The target is the MmcQ-like protein from Pseudomonadota.

Target sequence: MTPRQAELLCAGWPGVTMDVKWGHELVFSVGGKMFLVMPMEGGRLAFKVPDERFLELSDQPGIIAAPYLARARWVSVVEPQRFATRELHEHIHTAYGLVRARLTKKLQRELGEWPLPEEKRK

Starting minibinder sequence: SKERLLAEFRELRRQVEEMLRMAARNGGIFDGYHEGVHVVFTSSELNFLHNVLQDEIKDAEKEIAAQ

Predicted starting complex, target first:
């Protein structure tokens, strides 16, 4: 998955912002909180996962616990080519929802209805 | 507990901040030991860690304050 593909994927989701941070990283946020980070040149992706899926996902070939962030439930997909584009899409959509759920209830209501199923657009 | 997790994130944030200062003096690279393990991190990697920790700390502080 390229940075452009990630941008196109996330752009329609309520409250998503995208920034280049630290000179090199493309950072996707909702309500000012990050849910997806990737190098501007592409390659690996890092995102938050559900508590109950963390061990399963971090044990898959091509996915590791993000260094030092296991307790925060972040993983790094170091070999994204091992996964179907739709599979990565679902992980990123889930990460958006997890981070959005940590925002204030007021802000969550202002963002509108969620989840917004991607499959309904096809 | 939530207090224990918050304390762990704060300590790790402090350590990452120290690594960032050392990386700034070494061309954007931390190349040294952390808890007895040799590690190499770029400033970009350390800033990513720092930002995730900041978010987790803020969330834990809000949860504790609301109790």
């Amino acid at each position: 998955m390229t940075p452009r593909q990630a941008e196109l994927l996330c752009a329609g989701w309520p409250g998503v912002t995208m920034d280049v941070k630290w000179g090199h990283e493309l950072v996707f946020s909702v309500g000012g909180k990050m849910f997806l980070v990737m190098p501007m040149e592409g390659g690996r992706l890092a995102f938050k996962v559900p508590d109950e899926r963390f061990l399963e996902l971090s044990d898959q070939p091509g996915i590791i616990a993000a260094p030092y962030l296991a307790r925060a439930r972040w993983v790094s997909v170091v070999e994204p080519q091992r996964f179907a584009t739709r599979e990565l899409h679902e992980h990123i959509h889930t990460a958006y929802g997890l981070v959005r759920a940590r925002l204030t209830k007021k802000l969550q209501r202002e963002l509108g209805e969620w989840p917004l199923p991607e499959e309904k657009r096809k | 507990s939530k207090e224990r997790l918050l304390a762990e994130f704060r300590e790790l944030r402090r350590q990452v901040e120290e690594m960032l200062r050392m990386a700034a003096r070494n061309g954007g690279i931390f190349d040294g030991y952390h808890e007895g393990v040799h590690v190499v991190f770029t400033s970009s990697e350390l800033n990513f860690l720092h930002n995730v920790l900041q978010d987790e700390i803020k969330d834990a502080e809000k949860e504790i304050a609301a109790q």

All structures and binding effects described here are computed rather than measured, and may be mistaken.

## Variant 1: F48R

In the starting design, F48 on the binder's second helix nestles among target residues W22, V37, A46, L69 and W74. Replacing it with arginine is predicted to weaken binding greatly. R48 retains only W22 and V37, probably because a charged guanidinium group is poorly accommodated in so nonpolar a pocket.

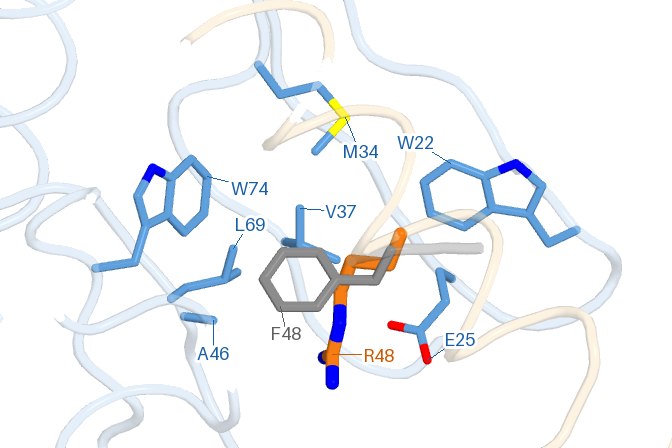
F48R, with the old side chain in gray, the new one in orange, and target residues including W22, V37, L69 and W74 in blue. These views use one predicted model apiece and draw its polar contacts as dashes; the text goes by what most predictions agree on, which may be fewer bonds.

## Variant 2: F9D+F48N

This variant exchanges the same pocket residue for asparagine and puts aspartate in place of F9, which lies on the binder's first helix against target R71 and A72. It ranks far lower than the starting design. Neither new side chain can be placed reliably in the model. Losing two aromatic groups plausibly costs much hydrophobic burial, although their separate shares are unknown.

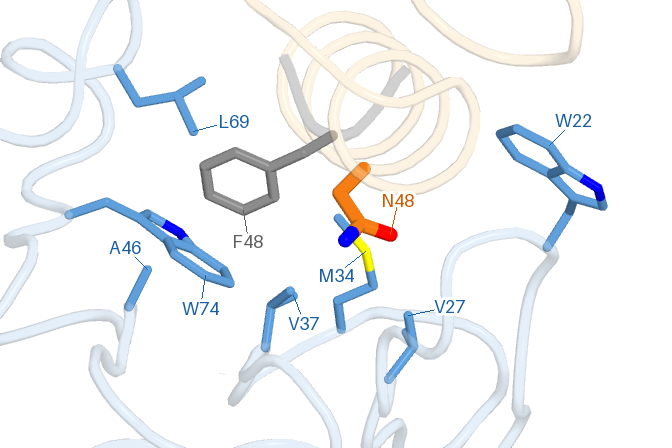
F48N among target residues including W22, V37, A46, L69 and W74.

## Variant 3: L12M

L12, on the first helix, rests against target Y68. With methionine here, the modelled interaction gets weaker. M12 keeps Y68 and also reaches target R71, while binder D55 loses its hydrogen bond to the backbone of target M34. Ordering a more flexible side chain may carry a cost, but the contacts offer no clear explanation.

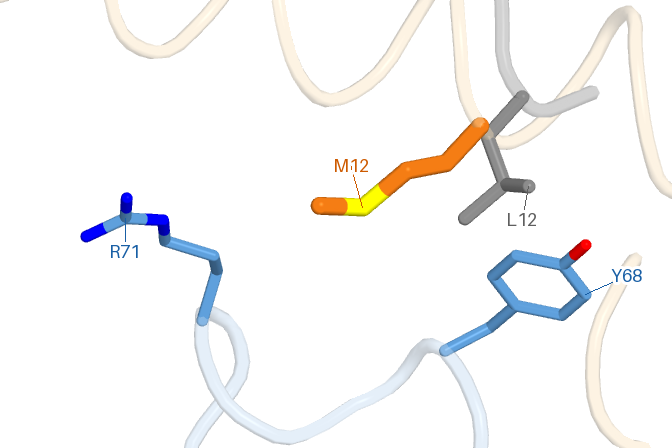
L12M beside target Y68 and R71.

## Variant 4: N51S

Serine replaces N51, a second-helix residue in contact with target W22 and M34. The ranking is essentially unchanged, and the starting design is retained. S51 meets both partners, suggesting that a smaller polar group suffices, although binder L5 loses contact with target R71.

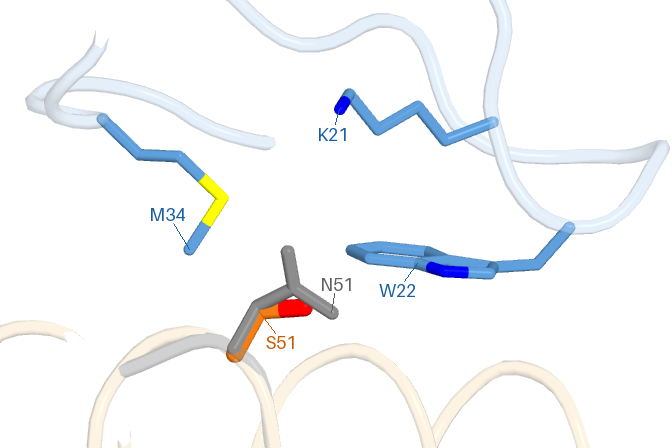
N51S with target K21, W22 and M34.

## Variant 5: V52I

V52 sits on the second helix against target L69 and W74, and isoleucine enlarges it by one carbon. The substitution is expected to hurt. I52 keeps both neighbours and adds target M34, while the hydrogen bond from binder D55 again disappears. The site may already be filled by valine, so that extra bulk disturbs the seating of the helix.

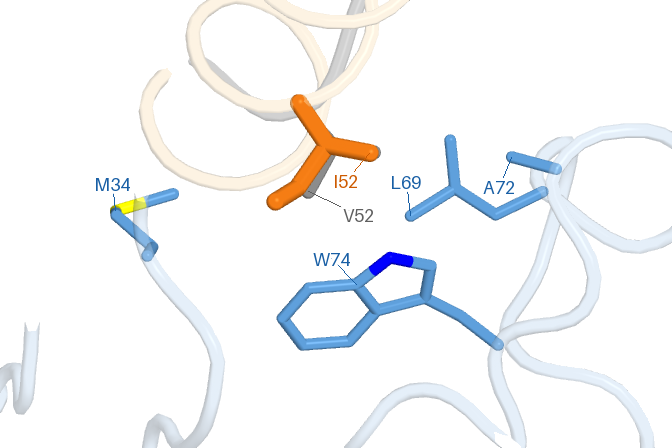
V52I with target M34, L69, A72 and W74.

## Variant 6: H34Y+K58N

H34, on the binder's first strand, lies against target Y68 and hydrogen bonds to it, whereas K58, on the second helix, only grazes target K33. Substituting both leaves predicted binding about the same, and neither change is kept. Y34 contacts Y68 without the hydrogen bond, and N58 has no lasting partner. Binder V16 gains contact with Y68 and binder D55 loses its hydrogen bond, which suggests that this loss alone does not explain the results for L12M and V52I.

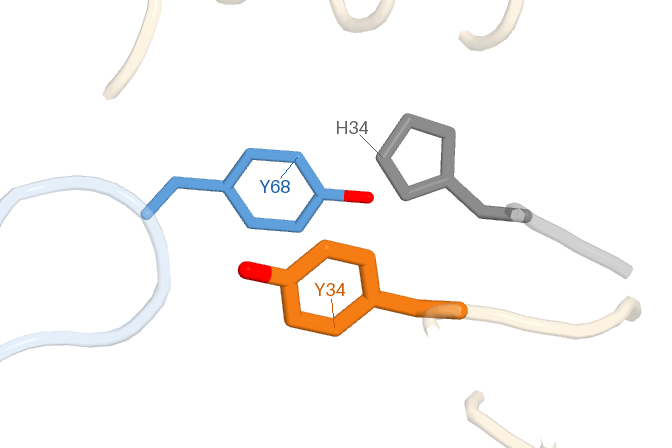
H34Y next to target Y68.

## Variant 7: L49A

L49 projects from the second helix onto the target loop residues Y68 and L69. Shortening it to alanine is predicted to strengthen binding greatly, and this variant becomes the best design so far.

A49 touches only L69, but the surrounding interface changes. Binder V16 meets Y68, and binder E45 forms a salt bridge with target R44, while the binder gives up its L12 contact with Y68 and its D55 hydrogen bond. A likely reading is that leucine crowds the loop, and that alanine, which also suits a helix, lets the two surfaces settle together.

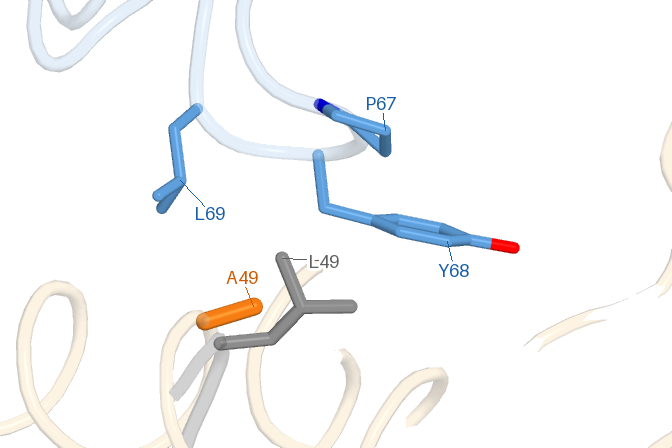
L49A facing target P67, Y68 and L69.

## Variant 8: M19A

With L49A in place, alanine replaces M19, a first-helix residue that leans on target Y68. The modelled interaction gets stronger, and M19A is carried forward as well. A19 scarcely reaches Y68, yet binder L46 and A49 now contact it, and binder S44 meets target E25. The hydrogen bond from binder H34 to Y68 is lost. Removing a long side chain again appears to give the tyrosine room, here to lie against the second helix.

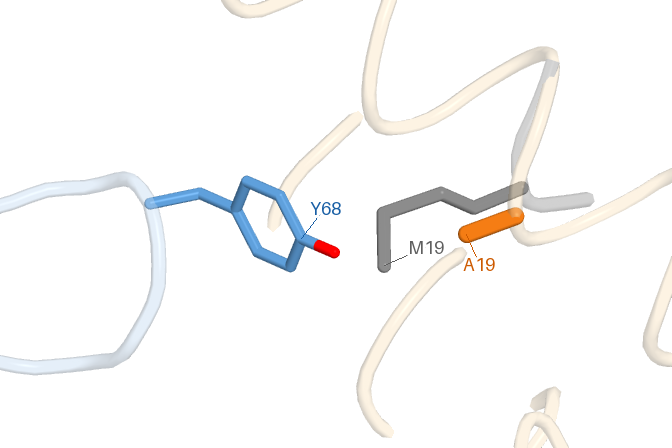
M19A near target Y68.

## Variant 9: L12A+F48M

In the best design so far, L12 only brushes target Y68 and R71, while F48 fills its pocket, which now includes target M34. Changing them to alanine and methionine has no appreciable effect on the ranking, and the pair is not adopted. A12 remains marginal, M48 contacts target W22, V37, L69 and W74, and binder E8 and Q15 settle against R71 and Y68, respectively. Methionine seems large and nonpolar enough to stand in for the ring.

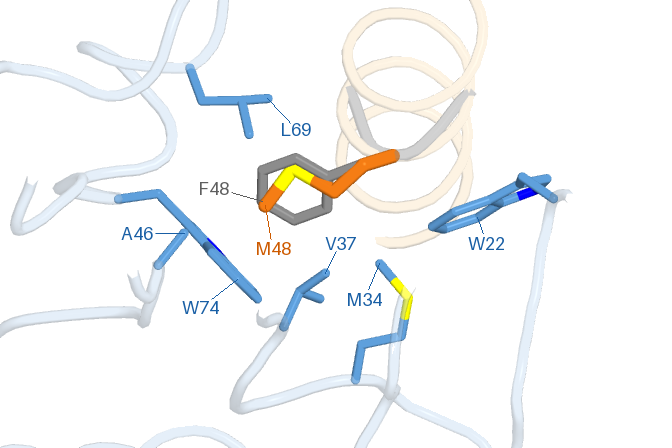
F48M among target W22, M34, V37, A46, L69 and W74.

## Variant 10: K58A

Binder K58 has no persistent contact with the target in the best design so far. Its replacement by alanine is predicted to be neutral and is not retained. A58 likewise finds no partner, as would be expected of a position outside the interface.

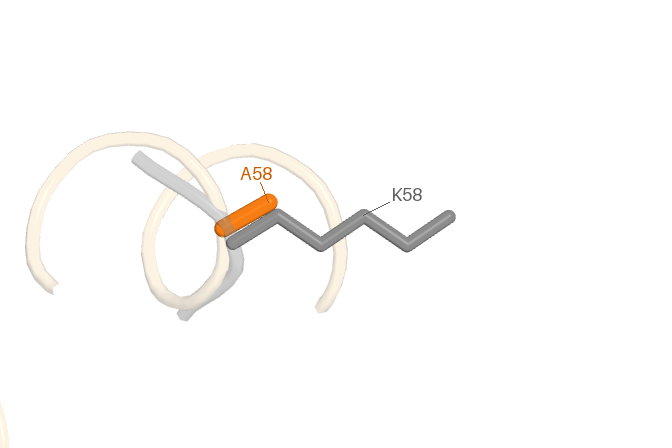
K58A, with no target residue near enough to be drawn.

## Variant 11: N47R

Arginine is introduced at N47, which adjoins target W22 from the second helix. The variant ranks level with the best design so far, which stays in place. R47 preserves the W22 contact. In contrast to neighbouring position 48, this site presumably lets the charged end remain in solvent.

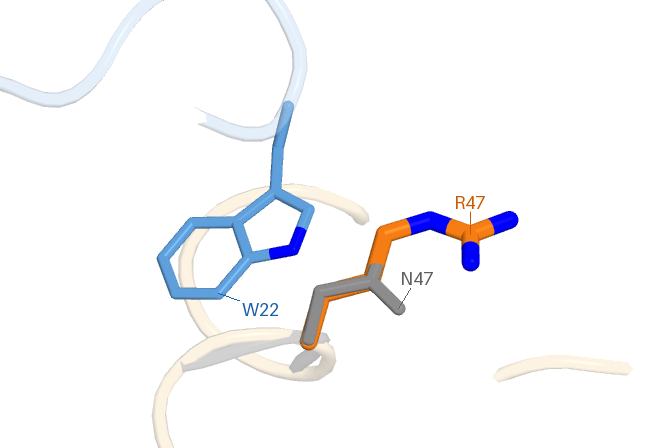
N47R alongside target W22.

## Variant 12: F30M+F48A

Two binder phenylalanines are replaced: F30, on the first strand at the fringe of target Y68, and F48, in the nonpolar pocket. Together the substitutions are expected to hurt. M30 stays peripheral, while A48 reaches only target W22 and V37. Binder Q15 and H34 gain contacts with target Y68 and P67, respectively, and binder A49 parts from Y68. An underfilled pocket is the likelier cause, though F48A is not tested alone.

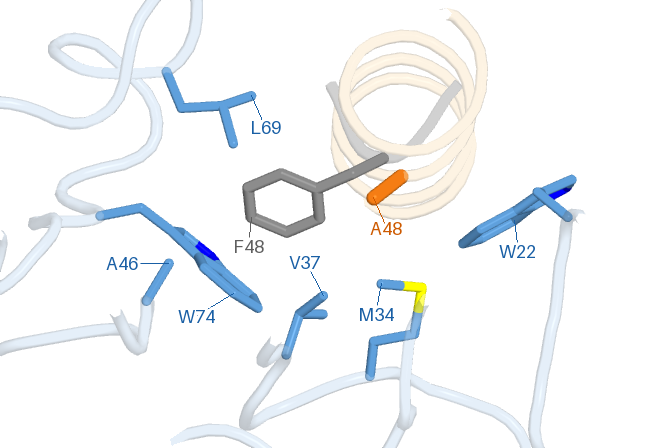
F48A with target W22, M34, V37, A46, L69 and W74.

## Variant 13: H34L+K62E

Leucine replaces binder H34, which rests on target Y68, and glutamate reverses the charge of K62, a second-helix residue without a stable target contact. The modelled interaction is about as strong as before, so neither is carried forward. L34 still touches Y68, and E62 remains unengaged. As with H34Y, the histidine's particular chemistry appears dispensable.

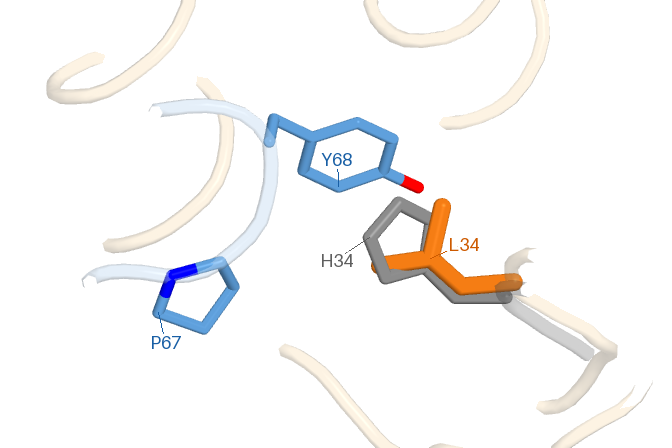
H34L near target P67 and Y68.

## Variant 14: F41W+E56I

F41, on the binder's second strand, covers target P67 and Y68. E56, on its second helix, forms salt bridges with target K48 and R102 and touches A72. With tryptophan and isoleucine at these positions, the design ranks far lower.

W41 keeps both loop contacts, but I56 cannot form salt bridges and hardly reaches A72. Binder D59 also loses its bridge to R102, and binder L5 and A49 separate from target R71 and Y68. Lost charge pairing is a plausible cause, although crowding by the larger ring may contribute.

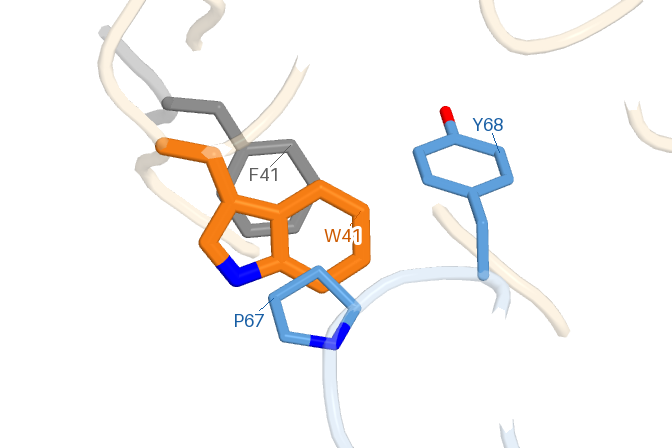
F41W against target P67 and Y68.

## Variant 15: F48M

Methionine now replaces binder F48 alone, where the ring contacts target W22, M34, V37, A46, L69 and W74. Predicted binding is little changed, and phenylalanine stays. M48 holds W22, V37, A46 and W74, while binder A49 loses contact with target Y68. This supports the inference that the pocket needs nonpolar bulk more than aromaticity.

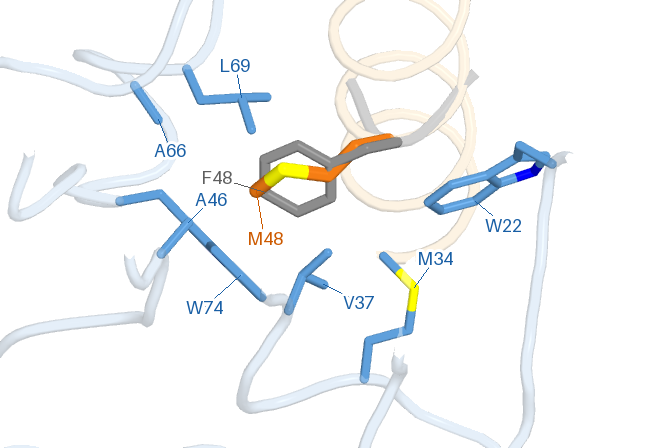
F48M with target residues including W22, V37, A46 and W74.

## Variant 16: F41L+N51S

Two binder side chains are made smaller: F41, over target P67 and Y68, and N51, beside target W22 and M34. The variant ranks higher than the best design so far, and both substitutions are kept.

L41 maintains both loop contacts, whereas S51 retains only W22. Binder Q15 gains contact with Y68 as A49 loses it, and binder S44 leaves target E25. Because N51S is neutral in the starting design, reduced bulk at position 41 is an attractive explanation. The background has since changed, however, so neither substitution can take sole credit.

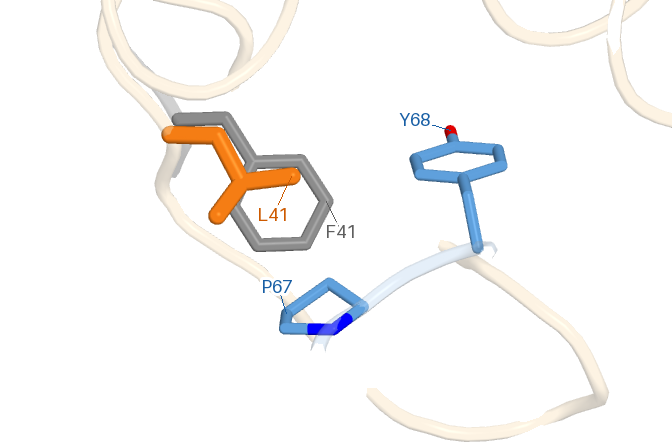
F41L against target P67 and Y68.

## The final design and the preferences of the target

The best design overall carries M19A+F41L+L49A+N51S and ranks far higher than the starting design, with a confidently predicted interface.

Final sequence: SKERLLAEFRELRRQVEEALRMAARNGGIFDGYHEGVHVVLTSSELNFAHSVLQDEIKDAEKEIAAQ

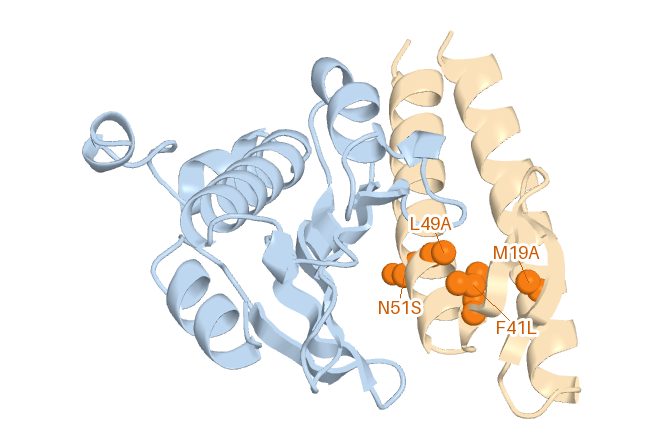
The final complex, with the target in pale blue, the binder in pale orange and the side chains that differ from the start as orange spheres.

The predictions favor a large nonpolar side chain at binder position 48, in the pocket formed by target W22, M34, V37, A46, L69 and W74. Phenylalanine and methionine serve about equally, whereas arginine ranks far lower, and the paired variants containing asparagine or alanine also lose ground. Nearby, valine is preferred to isoleucine at binder position 52, and binder L53 adds contact with L69. Binder S44, N47 and S51 flank W22, with S44 hydrogen bonding to its backbone.

Around the target loop from P67 to L69, the predictions favor restraint in size: alanine at binder positions 49 and 19, leucine over methionine at 12 and, less certainly, leucine at 41. In the final model, target Y68 is surrounded by binder Q15, V16, H34, L41 and L46, so trimming side chains need not leave it uncovered.

The target's basic residues are met by acidic ones on the binder, with E8 pairing with R71, E45 with R44, E56 with K48 and R102, and D59 with K33 and R102. Binder E56 appears worth preserving, as does F9 against target R71 and A72, although the evidence for each comes from a double substitution. Binder positions 34, 47, 58 and 62 tolerate the changes tried. Overall, the predictions favor a binder that fills the nonpolar pocket without burying a charge, preserves its salt bridges and avoids crowding the target's Y68 loop.